Scientist: The target is the 4-methyl-5(B-hydroxyethyl)-thiazole monophosphate biosynthesis protein from Mycoplasmatota.

Target sequence: MKLLVFIEDFFNDIELVTPLSIWKKSNKFSQIDFYHHSLKSARGQFGFAQINNILNDINLDEYDLVFIPGGRGAQDLRKNFDALDKIKKLLKQETKIAMICDAPNVLSEHKIIDSSFTSFPSDWSKEFRKDNYIKTDLVITSKFMSASSAAVAEKLAYCVLANIFSQQAAIDTFKSITGTTDITYLEHLLIK

Starting nanobody, numbered sequentially: QVQLVESGGGLVQAGGSLRLSCAASGFTYEIVAMYWYRQAPGKEREWVAAITWEDGSTRYADSVKGRFTISRDNAKNTVYLQMNSLKPEDTAVYYCNVLAARGSGIDVAYWGQGTQVTVSA

Predicted complex (target, then binder):
């Protein structure tokens, strides 16, 4: 499976690096691409991460999963109609979306979300967090997986492995990263 | 196994009424909210009504306010949508949606198969 990351400058370092590191360890993604219509590189808002291999032209049909990190970069995503139009097109192709922090708020603002979601409770997004907004860590639907904050980044990463690949993929990756056989952490993430 | 079964759809004349039911079974987790959505041919699925399990509060899309009423029967784990003053624009497949808390801040949405509502002029 191939992963597409919609990247903005000043993305949240925790929200990008934590899931990507877990997914890389899983060996489940054959390709991970970063996309922006014009950026050559993007900086983490905390100054620890930098992405230097950003594609400015892509074939949307190649990708099976989309990831949208939050952070201060979400304010640019709000005005990035190239990215938003591509996200809408990917959803019509039944491509699933994992998103975190302010990223779900951006999609709600643009009426892209058609089910329950969670997000960071930012002041600017209050009017876009009403009818189908859930105040929780993580919401799983058929099309979307949304997480509230950087503190949930690890949980979101394992949710993606369990829901996109298999429960066993999440278990194997968790044991590999932690060195333990105790999978209590995953108990509520596994599909039942 | 989580199951949602909608019923009560059918054909009705404009101005008429229908009552939809959604029976939920197989939940081992707490229900957070139940929703009705609808999808007309060639259109995107849209939210219609919601009921929050904790306090019983209800919410409605502007297009159905005053005509539709969502309610619940906790003893039967069933949600209802009373639809009055039906219009041809209400023609759609109506879907039940349940949001359940698995624990540890993880909520999961479940969908029913849908029930067809057709409103003739």
């Amino acid at each position: 499976m191939k992963l597409l990351v919609f990247i903005e400058d000043f993305f949240n370092d925790i929200e990008l690096v934590t899931p990507l590191s877990i997914w890389k360890k899983s060996n489940k993604f054959s390709q991970i691409d970063f996309y922006h219509h014009s950026l050559k590189s993007a900086r983490g808002q905390f100054g620890f991460a930098q992405i230097n291999n950003i594609l400015n032209d892509i074939n949307l049909d190649e990708y099976d999963l989309v990831f949208i990190p939050g952070g201060r970069g979400a304010q640019d995503l709000r005005k990035n109609f190239d990215a938003l139009d591509k996200i809408k097109k990917l959803l019509k192709q039944e491509t699933k979306i994992a998103m975190i922090c302010d990223a779900p708020n951006v999609l709600s603002e643009h009426k892209i979300i058609d089910s329950s979601f969670t997000s960071f409770p930012s002041d600017w997004s209050k009017e876009f967090r009403k009818d189908n907004y859930i105040k929780t860590d993580l919401v799983i639907t058929s099309k979307f997986m949304s997480a509230s904050s950087a503190a949930v980044a690890e949980k979101l990463a394992y949710c993606v492995l369990a829901n996109i690949f298999s429960q066993q993929a999440a278990i194997d990756t968790f044991k590999s990263i932690t060195g333990t056989t105790d999978i209590t952490y995953l108990e509520h993430l596994l599909i039942k | 196994q989580v199951q949602l079964v909608e019923s009560g759809g059918g054909l009705v004349q404009a101005g008429g009424s229908l009552r939809l039911s959604c029976a939920a079974s197989g939940f081992t987790y707490e229900i957070v909210a139940m929703y009705w959505y609808r999808q007309a041919p060639g259109k995107e699925r849209e939210w219609v009504a919601a009921i929050t399990w904790e306090d019983g509060s209800t919410r409605y899309a502007d297009s159905v306010k005053g005509r539709f009423t969502i309610s619940r029967d906790n003893a039967k784990n069933t949600v209802y949508l009373q639809m009055n003053s039906l219009k041809p624009e209400d023609t759609a497949v109506y879907y039940c949606n349940v949001l359940a808390a698995r624990g540890s801040g993880i909520d999961v949405a479940y969908w029913g198969q849908g029930t067809q509502v057709t409103v003739s002029a």

Colleague: All structures and binding effects here are model predictions, not experimental findings.

Scientist: What happens with the nanobody mutations Gly105 to Ser and Tyr110 to Gln, both in CDR3?

Colleague: Predicted binding is greatly reduced, and no reliable pose emerges. Gly105 hydrogen-bonds through its backbone to target Thr136, Asp137 and Leu138, whereas Tyr110 has no stable contact. A side chain at 105 may disturb that close approach.

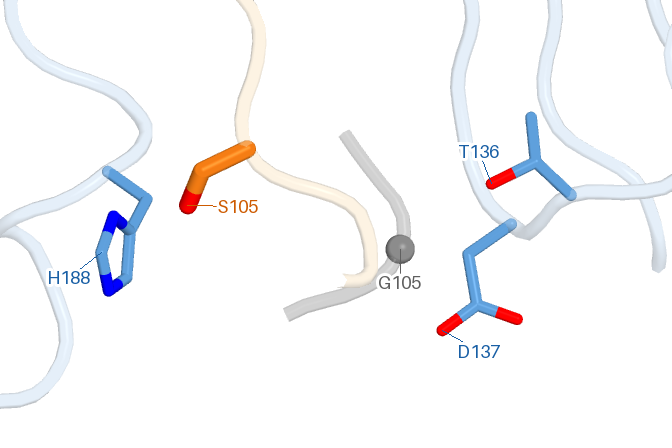
Gly105 to Ser, overlaid on the earlier pose near target Thr136, Asp137 and His188, with the old side chain gray, the new orange and target residues blue. In every panel, a dashed line is a polar contact in that particular model; some don't hold up in repeat predictions, and the text doesn't count them.

Scientist: And Arg102 to Gly with Gly105 to Asn?

Colleague: The calculation disfavors it, and the pose is uncertain. In the reference, CDR3's Arg102 rests against target His188 and hydrogen-bonds to it and Leu190. Losing that side chain or crowding position 105 could be responsible.

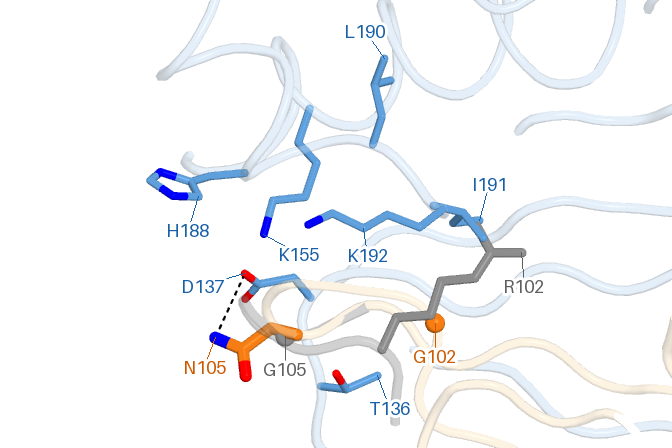
Gly105 to Asn and Arg102 to Gly, with target Thr136, Asp137, His188 and Leu190.

Scientist: What about Ser104 to Asp and Val108 to Ile?

Colleague: That design is far inferior by the score, with no dependable pose. Ser104 lies against target His188, its backbone bonding to Lys155, while Val108 touches target Ile140. Either added charge or added bulk might upset CDR3's fit.

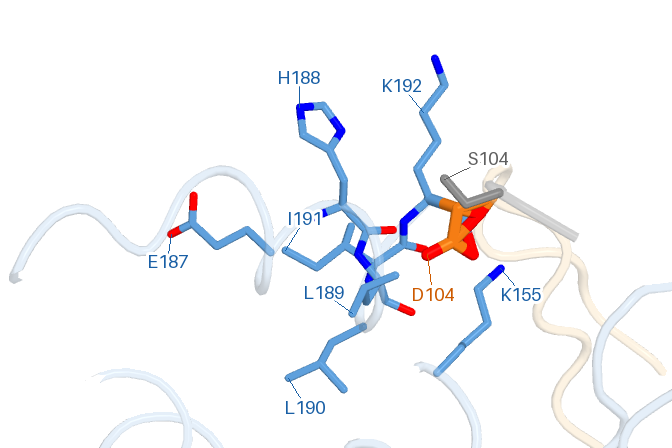
Ser104 to Asp, with target Lys155, Glu187 and His188.

Scientist: Suppose we combine Arg102 to Thr, Gly105 to Gln and Val108 to Trp.

Colleague: These are predicted to be strongly deleterious, and the binder has no clear placement. They alter residues touching target His188, Asp137 and Ile140 all at once, so the cause cannot be isolated.

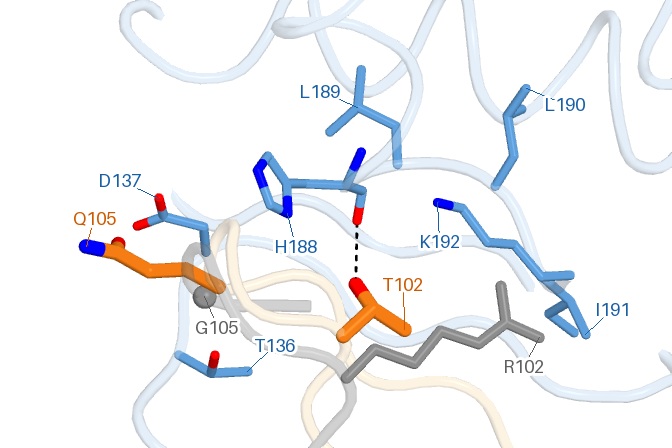
Gly105 to Gln and Arg102 to Thr, with target Thr136, Asp137, His188 and Leu190.

Scientist: How do Arg102 to Gln and Asp107 to Thr fare?

Colleague: Predicted binding is essentially unchanged, so the reference stays. Gln102 keeps the bond to target Leu190 but leaves His188. Thr107, in CDR3, gives up packing against target Thr136 yet retains the backbone bonds to Leu138 and Ile140. Such strand pairing can accommodate different side chains, which may explain the tolerance.

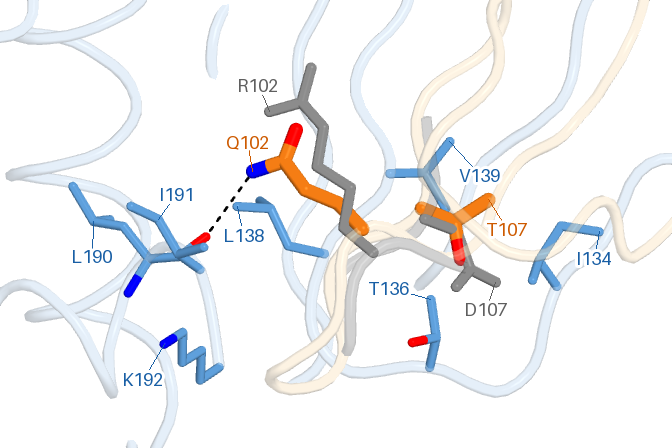
Asp107 to Thr and Arg102 to Gln, with target Thr136, Leu138 and Leu190.

Scientist: And Tyr35 to Leu, in CDR1, with Ser104 to Arg?

Colleague: The pair is inferior by the score. Arg104 keeps serine's contacts and adds a hydrogen bond to target His188, while Leu35 loses tyrosine's faint contacts with target Ser116, Asp131 and Ile134. The contacts do not readily explain the decline.

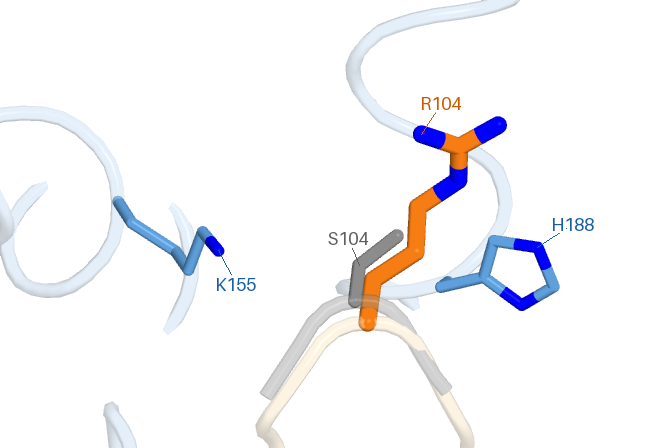
Ser104 to Arg, with target Lys155 and His188.

Scientist: What comes of Leu99 to Gln, Ser104 to Gly and Tyr110 to His?

Colleague: The calculation strongly disfavors them and gives no trustworthy pose. Leu99, in CDR3, makes a hydrophobic contact with target Ile134, for which polar glutamine is probably less suited. Glycine at 104 may also loosen the loop.

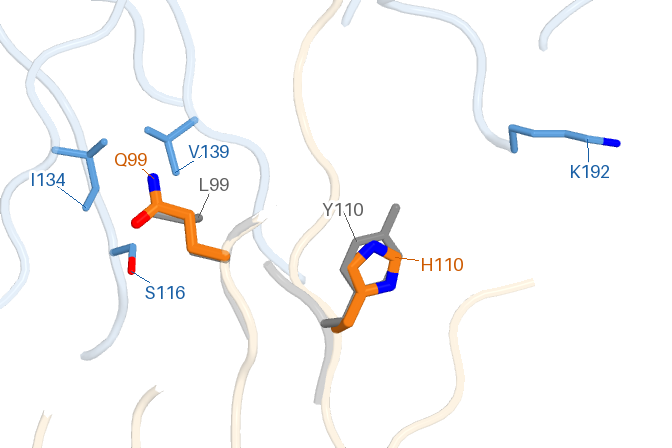
Leu99 to Gln and Tyr110 to His, overlaid on the earlier pose near target Ser116, Ile134 and Val139.

Scientist: How about Asn97 to Leu with Gly105 to Leu?

Colleague: Predicted binding is sharply reduced, and the pose is unresolved. Asn97, at the base of CDR3, only grazes target Ser116. Every replacement of Gly105 so far leaves the pose uncertain, suggesting that the approach to target Asp137 needs glycine, although other mutations always accompany it.

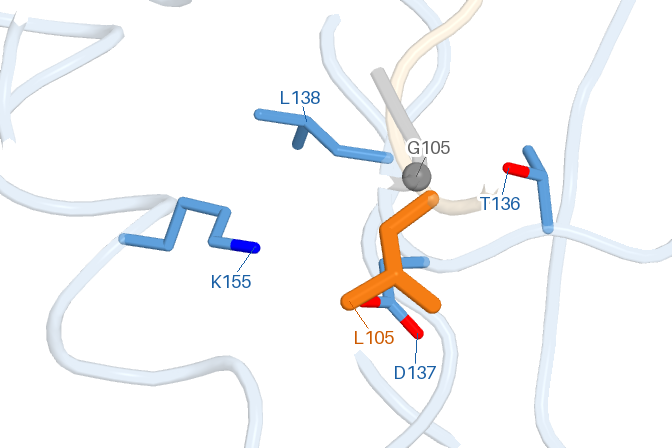
Gly105 to Leu, overlaid on the earlier pose near target Thr136, Asp137 and Leu138.

Scientist: And Asn97 to Arg with Ala109 to Pro?

Colleague: That is predicted to be highly deleterious, with no convincing pose. Ala109, in CDR3, pairs its backbone with target Ile140 and touches Thr141. Proline lacks an amide hydrogen and could break that pairing, though the bulky Arg97 may contribute.

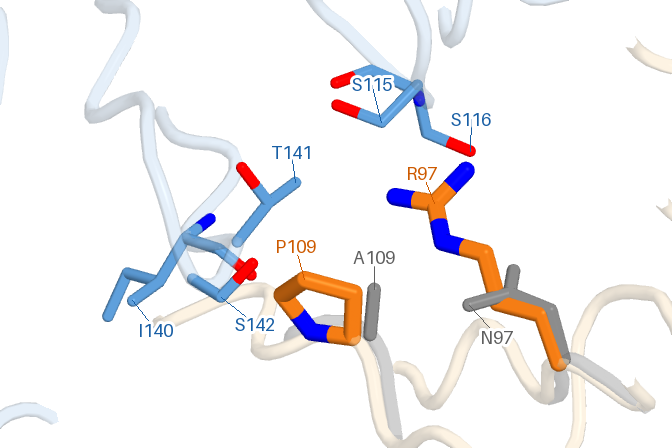
Ala109 to Pro and Asn97 to Arg, overlaid on the earlier pose near target Ser116, Ile140 and Thr141.

Scientist: What about Arg59 to His, Arg102 to Lys and Asp107 to Lys?

Colleague: Together they are predicted to be about neutral, and are not kept. His59, in CDR2, loses arginine's bond to target Asp131. Lys102 merely brushes target Leu190 and Ile191, and nearby packing on His188 and Leu189 thins. Lys107 preserves aspartate's contacts despite the reversed charge, again suggesting that the backbone pairing matters most.

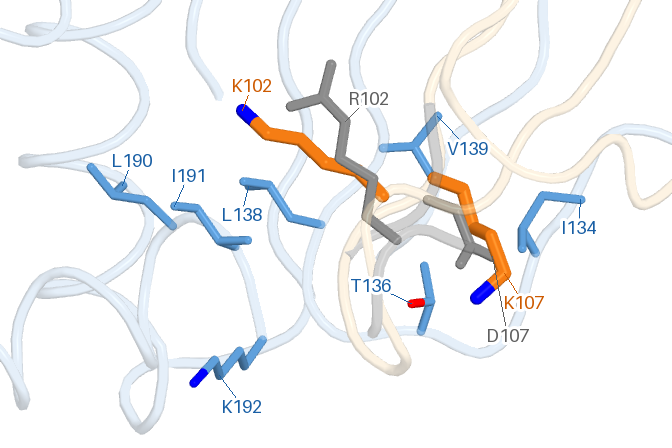
Asp107 to Lys and Arg102 to Lys, with target Thr136, Leu138, Leu190 and Ile191.

Scientist: How does Ala101 to Leu with Asp107 to Tyr compare?

Colleague: Predicted binding is improved, and this design becomes the reference. Tyr107 keeps the strand pairing and packs against target Ile134 as well as Thr136, plausibly covering nonpolar surface that aspartate cannot. Position 101, in CDR3, makes no lasting contact either way, but its contribution cannot be excluded. Elsewhere, Arg59 gains a salt bridge to target Asp131 and Tyr29 a bond to target Lys192, while Ser104 and Ile106 leave target Lys155.

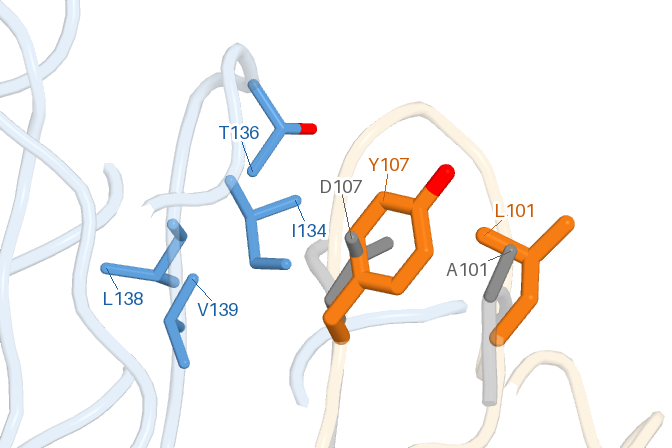
Asp107 to Tyr and Ala101 to Leu, with target Ile134, Thr136 and Leu138.

Scientist: From there, what do Glu54 to Ala and Ala109 to Asp do?

Colleague: The result is far superior by the score, and both carry forward. Asp109 keeps the backbone pairing with target Ile140 and restores packing on Thr141, which alanine lacks in the preceding reference. Position 54, in CDR2, stays clear of the target. Tyr29's new bond and Val108's packing disappear, so the contacts hardly account for so large a gain.

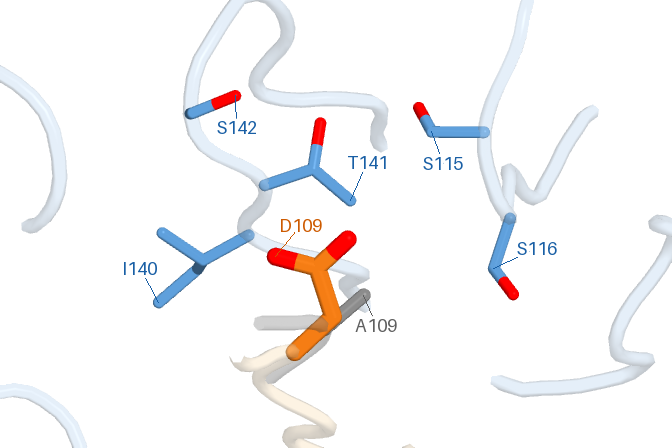
Ala109 to Asp, with target Ile140, Thr141 and Ser142.

Scientist: And Tyr29 to Ser, Tyr35 to Trp and Arg102 to Gly?

Colleague: This design is heavily disfavored by the calculation. Trp35 gains a bond to target Asp131 and packing on Ile134, but Ser29, in CDR1, loses light contacts with target Leu190 and Lys192. Gly102 gives up arginine's hold on target His188 and Leu189, and Ile106 also leaves His188. A looser grip on that helix may outweigh the gains.

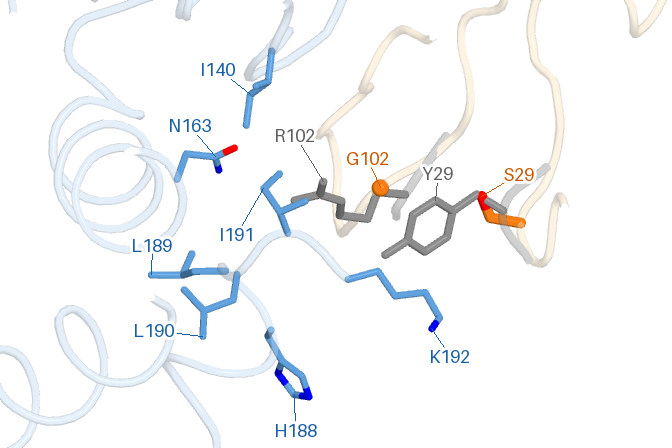
Arg102 to Gly and Tyr29 to Ser, with target His188, Leu189, Leu190 and Lys192.

Scientist: What about Ala33 to Ile, Asp55 to Ser and Ser104 to Pro?

Colleague: They are predicted to be beneficial and enter the reference. Pro104 packs against target His188 as serine does, and may stiffen the loop. Ile33, in CDR1, just reaches target Ile134, position 55 in CDR2 stays out of contact, and Tyr35 gains a bond to target Ser116. No single mutation can take the credit.

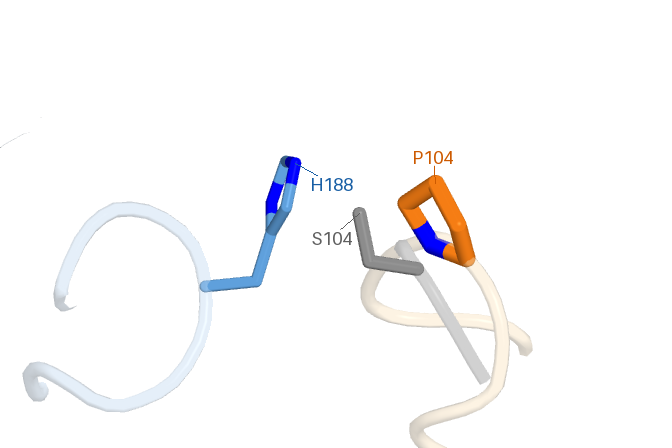
Ser104 to Pro, with target His188.

Scientist: And Ile33 to Leu with Arg102 to Tyr?

Colleague: Predicted binding is reduced. Leu33 skims target Ile134 much as isoleucine does. Tyr102 bonds to the backbone of target Leu190, Ile191 and Lys192, but both it and Ile106 lose contact with His188. Extra bonds to a possibly mobile tail may not repay that loss.

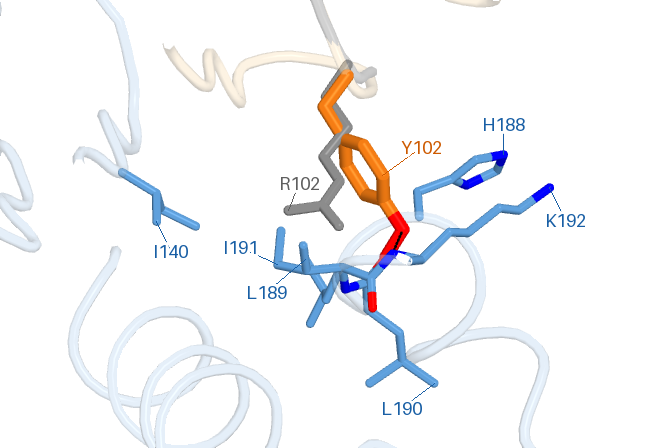
Arg102 to Tyr, with target His188, Leu190, Ile191 and Lys192.

Scientist: Which design is best overall?

Colleague: The one carrying Ile33, Ala54, Ser55, Leu101, Pro104, Tyr107 and Asp109. It is far superior to the start by the score, and its interface is predicted with confidence.

Final nanobody: QVQLVESGGGLVQAGGSLRLSCAASGFTYEIVIMYWYRQAPGKEREWVAAITWASGSTRYADSVKGRFTISRDNAKNTVYLQMNSLKPEDTAVYYCNVLALRGPGIYVDYWGQGTQVTVSA

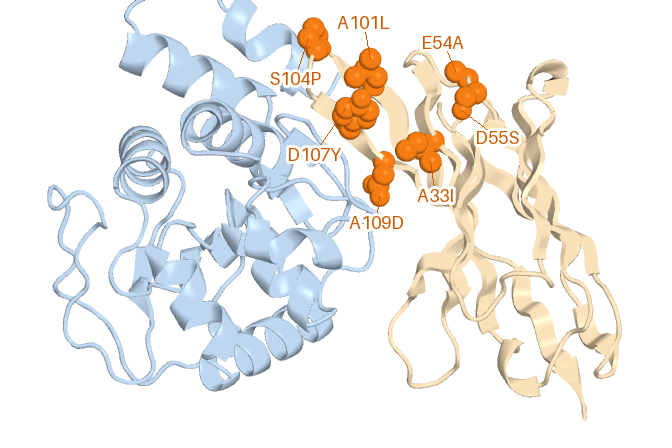
The final complex, with the target pale blue, the binder pale orange and side chains that differ from the start as orange spheres.

Scientist: So what does this target want from a binder?

Colleague: The predictions favor a CDR3 whose backbone pairs with target Asp137, Leu138 and Ile140 through positions 105, 107 and 109. They point to glycine at 105, tyrosine at 107 over target Ile134 and Thr136, and aspartate at 109 beside target Thr141. Hydrophobic Leu99 covers target Ile134, Ile106 covers target Leu138 and Leu189, and Pro104 rests on target His188. Position 102 appears to suit a long polar side chain such as arginine.

Around that core, the binder's Arg45 and Arg59 form salt bridges with target Asp114 and Asp131, Tyr35 bonds to target Ser116, and framework Tyr37, Trp47 and Trp111 supply aromatic packing. The predictions argue against any side chain at 105, proline at 109, and glycine or tyrosine at 102, though each of these lessons comes from combined mutations.